Editing a nanobody against a Treponema DUF2229 domain-containing protein

The target, a DUF2229 domain-containing protein from Treponema (possibly a single domain of it): MNFVFINPVSKNMYDKRELNNFISAKGFEIVECKTDWIKKVINKYKQRVLSANKTVIDMRCPPAVQLVKNSFPKLDVRYPSIEPILIHCAKEISQNYADKGKIFITTPCESLAEYGNALNLQNTIFITWNDFAKKIGCGLKKTILSESPIPPGFFSPLKVKTKSITGSEEIQNFFEKEDVSGYKLIEMLYCKNGCNNGDGVL

The starting nanobody, numbered sequentially rather than by an antibody scheme: QVQLQESGGGLVQAGGSLRLSCAASAARDSIYSMGWYRQAPGKERAAAAAATRRGRTYAADSVKGRFTISRDNAKNTVYLQMNSLKPEDTAVYYCAALVLGYDMSRYWGQGTQVTVSS

Structure prediction before any mutation:
């Protein structure tokens, strides 16, 4: 049995009935996580921000975190051990289905796919949506999203002083020029304006 | 069936360098991702570095700045340049490839020993 998780960006690019019918006809069962990982991840950051005496860094986007760590290795901030939302969901799905068949976790970008594959989850392969769709011959009409289903401003419910940055150059410029200590939390996404512009969905 | 041929392991003194290579026997366009995992005695196998066909790279925090991965797509070959080696880098290093063939599978090499002496 082949299982597939369709990331939120990719799911929203298609008519849902047409996508579901096509995936099923190709011998895949669409799977979802049942846990509200958005809510749980927000709560994890709430706990870190409340306990921190330093600015907390958003860890949801691995390539953004990698950029900052590589370019600013002496930055005095907290990098909490909180995995991306998709990774939490993928671990739940693997836990529930890995003994029942092969699991494909589709991602909006290659960086997140490689991050997931590095975890070596049982019977689980991470692959960008575009590569998965190409492999199964998906010819359905695709609508490029102008806005991410999880847009910038993810941490607004925490009501703490945050800075929200999208784009690799914008991230670089911010940490080069500005004092992070004025913020409780820095939100960052590597792709400008969000994961809807990821290299695995465009 | 994909076969991965690893080479370049061995014994080296701390501070030294080694270069690992791994060639995959598959159609050039079917290799999605190639990389290196390592397993030290008594530990789980963990990713060290990986490269995609498009040149996106991953490296574990423990090896950043010391290990450089590169990929020759024409030869389906990945290289790991390991510099400033430390005793904790001692492990069996496994090449892995994610192949988008009929069943979209991950394949493993047989492993090559790297030993770093003090």
């Amino acid at each position: 049995m082949n299982f597939v998780f369709i990331n939120p960006v990719s799911k929203n690019m298609y008519d849902k009935r047409e996508l579901n019918n096509f995936i099923s006809a190709k011998g895949f069962e669409i799977v979802e996580c049942k846990t509200d990982w958005i809510k749980k991840v927000i709560n994890k950051y709430k706990q870190r921000v409340l306990s921190a005496n330093k600015t907390v860094i958003d860890m949801r986007c691995p390539p953004a975190v990698q950029l900052v760590k590589n370019s600013f290795p002496k930055l005095d901030v907290r990098y909490p051990s909180i995995e991306p939302i998709l990774i939490h969901c993928a671990k739940e799905i693997s836990q529930n289905y890995a003994d029942k068949g092969k699991i494909f976790i589709t991602t909006p970008c290659e960086s997140l796919a490689e991050y997931g594959n590095a975890l070596n989850l049982q019977n689980t392969i991470f692959i960008t949506w575009n590569d998965f769709a190409k492999k199964i011959g998906c010819g359905l009409k695709k609508t490029i999203l102008s806005e991410s289903p999880i847009p910038p401003g993810f941490f607004s419910p925490l009501k703490v002083k945050t800075k929200s940055i999208t784009g690799s150059e914008e991230i670089q410029n911010f940490f080069e020029k500005e004092d992070v200590s004025g913020y409780k939390l820095i939100e960052m996404l590597y792709c400008k304006n969000g994961c809807n512009n990821g290299d695995g969905v465009l | 069936q994909v076969q991965l041929q690893e080479s370049g392991g061995g014994l080296v003194q701390a501070g030294g360098s080694l270069r690992l290579s791994c060639a995959a026997s598959a159609a050039r366009d079917s290799i999605y991702s190639m990389g290196w995992y390592r397993q030290a005695p008594g530990k789980e196998r963990a990713a060290a570095a990986a490269a995609t066909r498009r040149g996106r790279t991953y490296a574990a925090d423990s090896v950043k700045g010391r290990f450089t991965i590169s990929r020759d797509n024409a030869k389906n070959t990945v290289y790991l340049q390991m510099n400033s080696l430390k005793p904790e880098d001692t492990a069996v290093y496994y090449c892995a490839a994610l192949v988008l063939g009929y069943d979209m599978s991950r394949y493993w090499g047989q492993g090559t020993q790297v030993t770093v002496s003090s």

The structures and effects on binding described here are a model's predictions, presumably reasonable but not measured.

The first design carried L100F in CDR3. The leucine packed against the target's I127 and made a backbone hydrogen bond to its K135. Put simply, the edit was predicted to make the nanobody stick less tightly, so the starting sequence stayed the baseline. The phenylalanine touched I127, D131 and K135, but the backbone bond disappeared, as did one from the binder's D103 to the target's K102. The larger ring probably gained its contacts by displacing the loop.

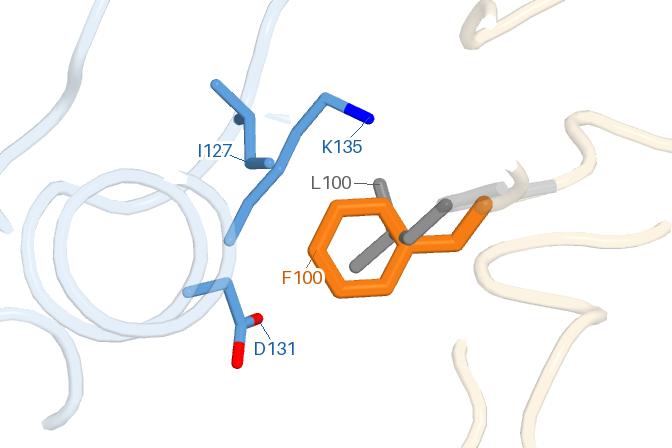
L100F beside I127, D131 and K135, with the old side chain gray, the new one orange and target residues blue. In every panel, a dashed line is a polar contact in that particular model; the text counts only contacts that most of the models share.

Next came R56V in CDR2, where the arginine hydrogen-bonded to the target's S111. Adding this edit was expected to make binding much tighter, and the design became the baseline. The valine packed against E110 and S111 on a target helix, and the binder's Y58 gained contact with the target's Y115. A short, branched side chain seemingly let CDR2 settle against the helix better than a long, flexible one.

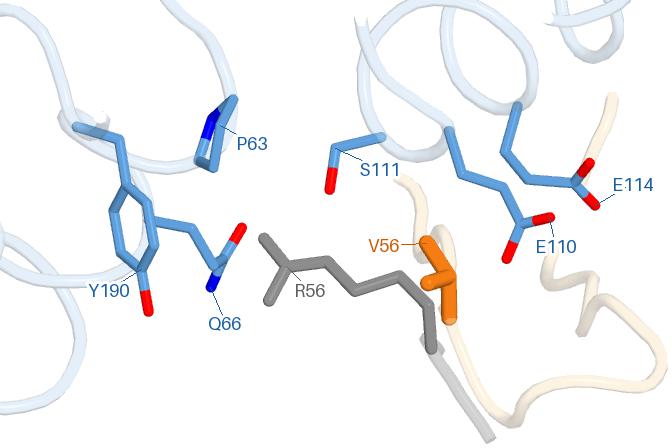
R56V with target residues including E110, S111 and E114.

R54F, also in CDR2, replaced an arginine that lay against the target's E110 and formed salt bridges with E110 and D131. Against the baseline, it was predicted to leave a far poorer binder and was dropped. The model could no longer place the nanobody reliably. Phenylalanine offers no charge to those carboxylates, which likely cost the loop an anchor.

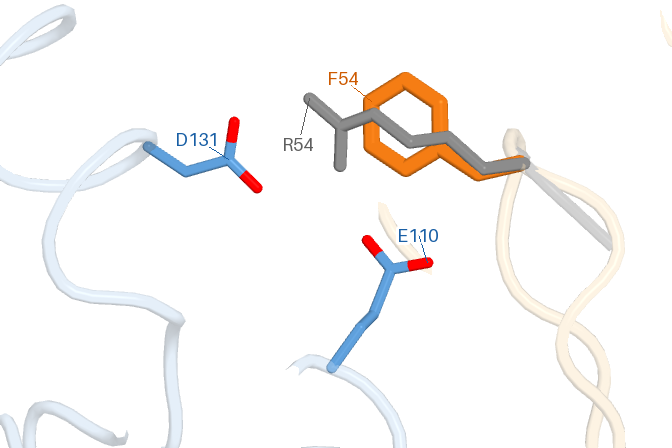
R54F laid onto the earlier design's pose, with the target's E110 and D131.

Y58M changed a CDR2 tyrosine that rested on the target's Y115 and A118. The edit undermined the modelled interaction and was not kept. The methionine touched E114 instead, suggesting that a thin, flexible chain could not cover that patch of helix as the broad ring had.

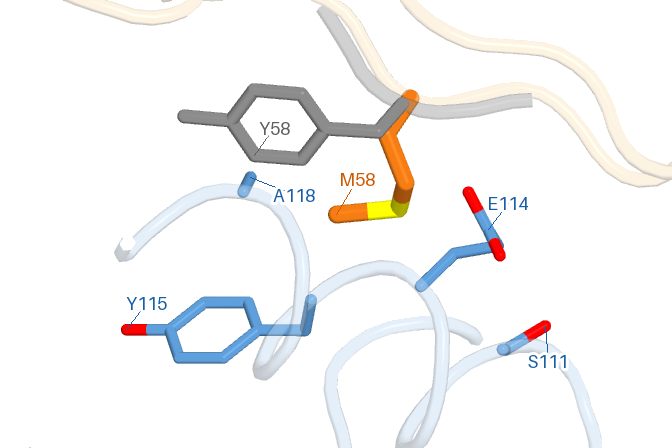
Y58M with the target's S111, E114, Y115 and A118.

Another design paired A51I and V56G in CDR2. The alanine only grazed the target's E114, while the valine packed on E110 and S111. Together they were predicted to make the nanobody stick far less tightly, and both were discarded. No trustworthy pose emerged. Glycine would remove the valine's packing and loosen the backbone, and isoleucine might crowd the loop, but the effects could not be separated.

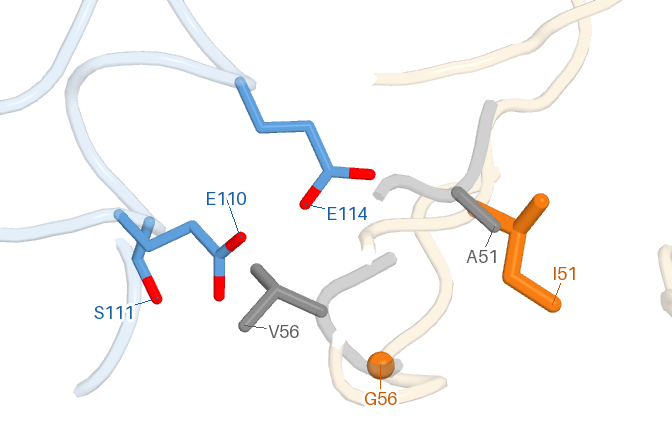
V56G and A51I near the target's E110, S111 and E114.

S105D altered a CDR3 serine that hydrogen-bonded to the target's K102. It made essentially no difference to predicted binding, and the baseline stood. The aspartate formed a salt bridge with the same lysine. At a protein surface, the cost of shedding water can cancel the gain from pairing charges, which may be what happened here.

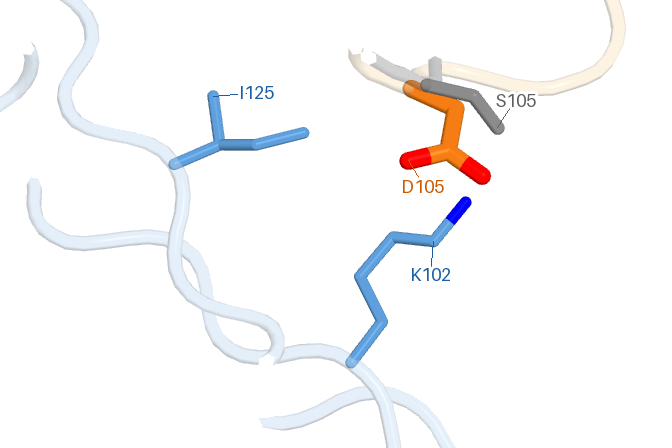
S105D with the target's K102 and I125.

R106N shortened a CDR3 arginine that hydrogen-bonded to the target's N120 and to the backbone of N117. The result was computed to be a much poorer binder than the baseline and was set aside. Its position on the target was uncertain. Asparagine can donate hydrogen bonds too, but probably lacked the reach to make these.

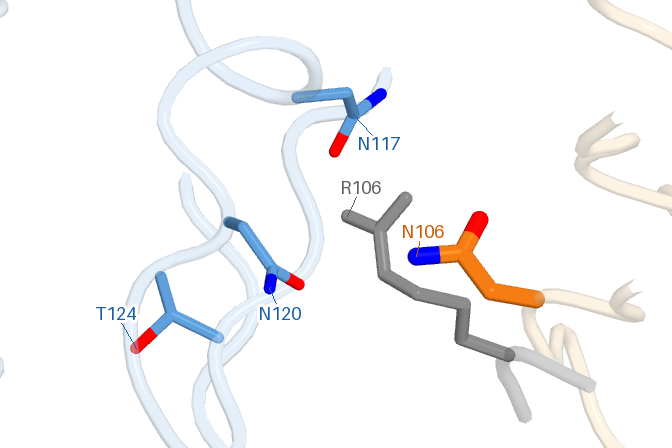
R106N with the target's N117, N120 and T124.

L100Y and D103E were tried together in CDR3. The leucine touched the target's I127 and bonded through its backbone to K135, and the aspartate's backbone bonded to the target's K102. The pair severely undermined the predicted interaction, and neither was kept. There was no dependable pose to inspect. Trouble from a ring at 100 would fit the L100F result, though the glutamate may have contributed.

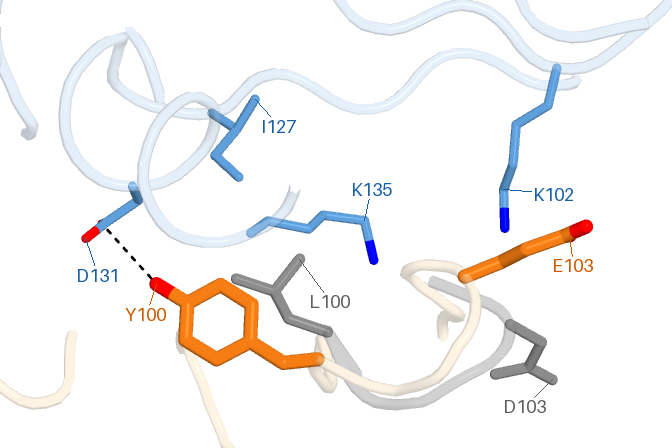
L100Y and D103E with the target's K102, I127, D131 and K135.

M104Y replaced a CDR3 methionine that packed against the target's F104 and K135 and made a backbone hydrogen bond to its K102. This was predicted to loosen the nanobody's grip greatly, so the methionine stayed. The tyrosine kept those contacts and added the target's I125 and I127, but the binder's S105 lost its bond to K102. The contacts hardly explain so large a drop; perhaps a rigid ring with a hydroxyl fitted this largely hydrophobic site badly.

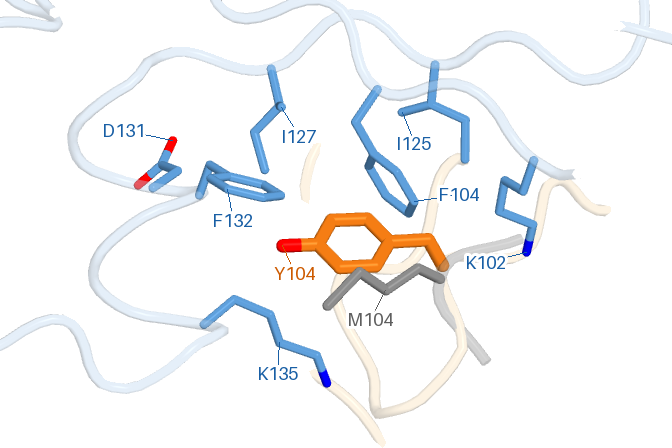
M104Y among target residues including F104, I125, I127 and K135.

The next design combined R54I in CDR2 with D103S in CDR3. The arginine paired with the target's E110 and D131, and the aspartate made its backbone bond to the target's K102. Adding both was expected to make binding far weaker, and they were dropped. The model found no convincing placement. Losing the positive charge is a plausible cause, as with R54F, but D103S was never tested alone.

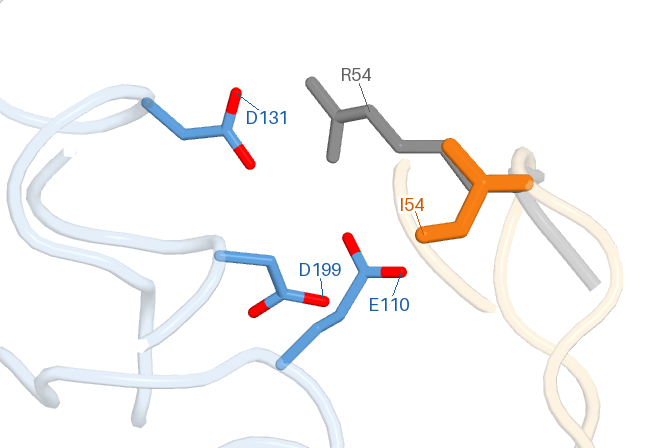
R54I laid onto the earlier design's pose, with the target's E110, D131 and D199.

Y102R and M104I came together in CDR3. The tyrosine only brushed the target's K135, while the methionine lay against its F104 and K135 and bonded to K102 through the backbone. The pair was predicted to give a better binder, and this became the baseline. The arginine remained at the fringe. The isoleucine kept the methionine's contacts and added the target's I125 and F132. Elsewhere, the binder's Y32 gained a hydrogen bond to the target's E110, and its R106 gained one to N117. A compact aliphatic group may fill the site between the target's strands and helix better than methionine or tyrosine, although neither edit can be credited alone.

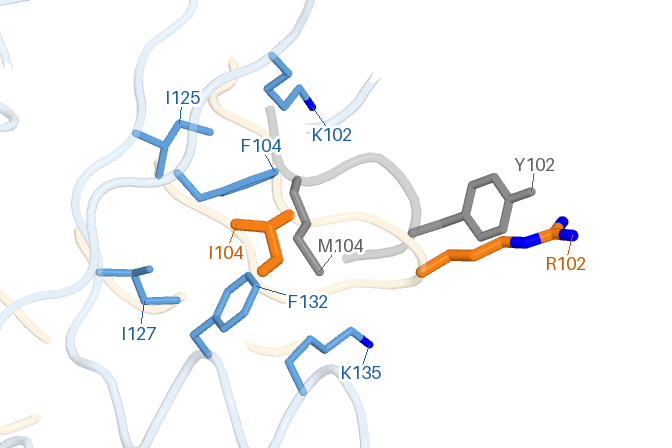
M104I and Y102R with target residues including F104, I125, F132 and K135.

L98I changed a CDR3 leucine that packed on the target's I125. The edit reinforced the modelled interaction and joined the baseline. The isoleucine touched both I125 and N117, while the binder's Y32 left the target's E110 to pack on I127 and hydrogen-bond to the backbone of T128. Moving the branch closer to the backbone apparently improved the local fit and the seating of CDR1.

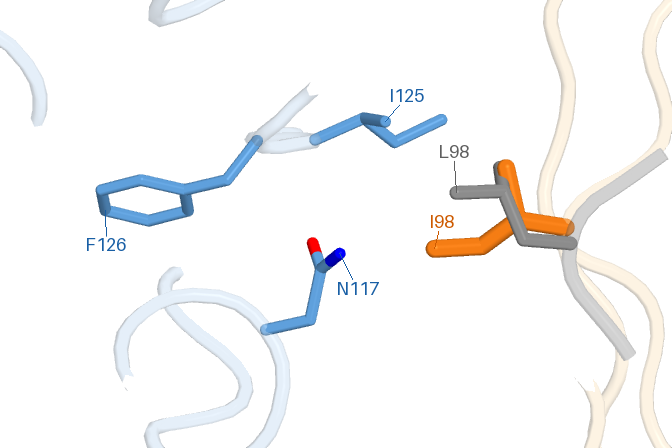
L98I with the target's N117, I125 and F126.

T52Y enlarged a CDR2 threonine that hydrogen-bonded to the target's E110 and packed on E110 and E114. It was predicted to make the nanobody stick less tightly and was not adopted. The tyrosine still touched both glutamates but bonded to N117 instead. The binder's R54, V56 and Y58 picked up contacts with those glutamates, while its S33 lost a hydrogen bond to E114, V56 left S111 and I98 left N117. The ring probably shifted the nanobody along the helix into a poorer fit.

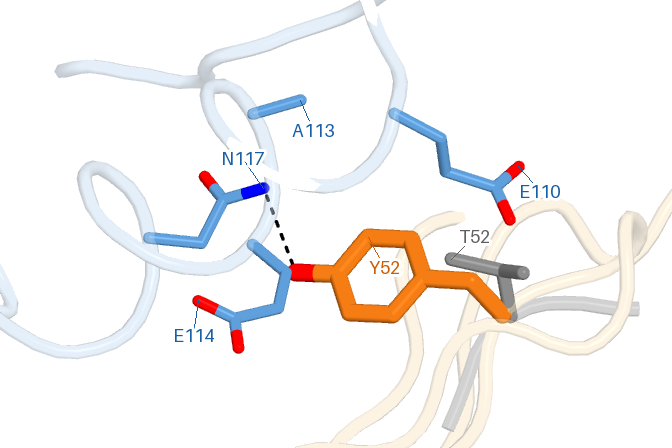
T52Y with the target's E110, A113, E114 and N117.

Y32K in CDR1 was paired with R106H in CDR3. The tyrosine packed on the target's I127 and D131 and bonded to the backbone of T128, and the arginine bonded to N117, including its backbone. Adding these edits was expected to weaken binding sharply, so the baseline held. The complex could not be modelled with confidence. Lysine lacks the ring and histidine the reach, so either or both could have been responsible.

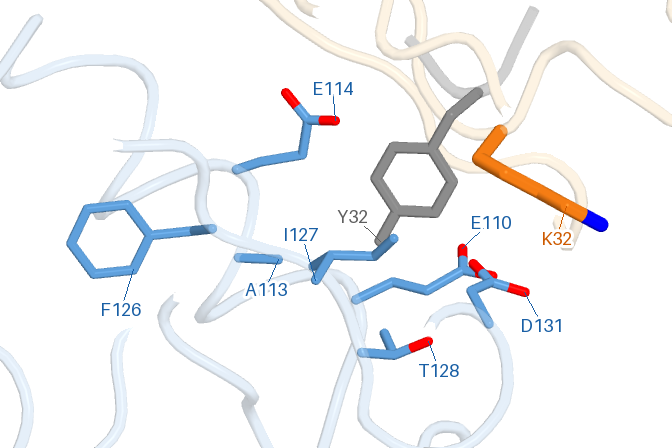
Y32K with target residues including I127, T128 and D131.

A50K replaced a CDR2 alanine that made only glancing contact with the target's E114. Against the baseline, predicted binding was about unchanged, and the alanine was retained. The lysine formed a salt bridge with E114 and packed on N117 and A118, but the binder's R106 lost its bond to the N117 backbone. The gains and the loss may simply have cancelled.

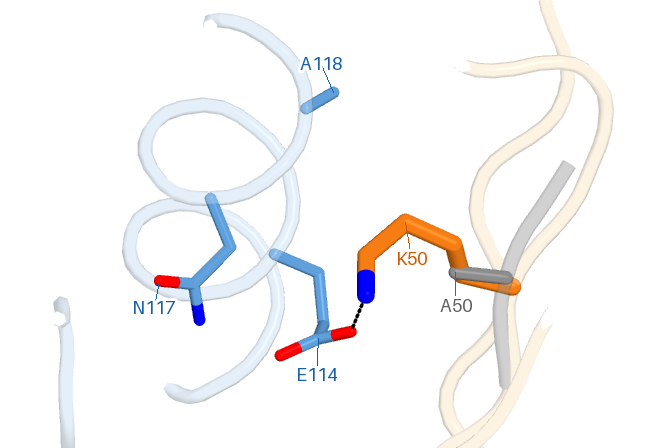
A50K with the target's E114, N117 and A118.

The best design carried R56V, L98I, Y102R and M104I, and was predicted to bind far better than the start, with a confidently modelled interface.

Its sequence: QVQLQESGGGLVQAGGSLRLSCAASAARDSIYSMGWYRQAPGKERAAAAAATRRGVTYAADSVKGRFTISRDNAKNTVYLQMNSLKPEDTAVYYCAAIVLGRDISRYWGQGTQVTVSS

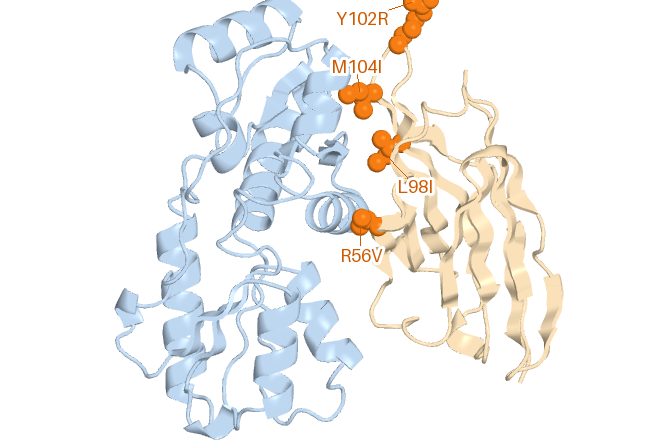
The whole final complex, with the target pale blue, the binder pale orange and side chains that differ from the start as orange spheres.

The predictions favor a binder that fits closely against two neighboring surfaces of this target. Along the helical stretch from E110 to A118, they favor a small polar residue at binder position 52, valine at 56 and an aromatic ring at 58. Arginine at 54 pairs with the target's E110 and D131, and arginine at 106 reaches its N117. Every design that replaced either arginine fared far worse.

On the hydrophobic surface formed by the target's F104, I125, I127 and F132, the predictions favor branched aliphatic side chains: isoleucine at binder position 98, leucine at 100 and probably isoleucine at 104. The binder's Y32 covers the edge by I127, and backbone hydrogen bonds tie CDR3 to the target's K102 and K135. Aromatic rings at binder positions 52, 54, 100 and 104 are best avoided, and new salt bridges from 50 or 105 brought no predicted gain. Extra contacts tended to help only when the surrounding interface stayed largely in place.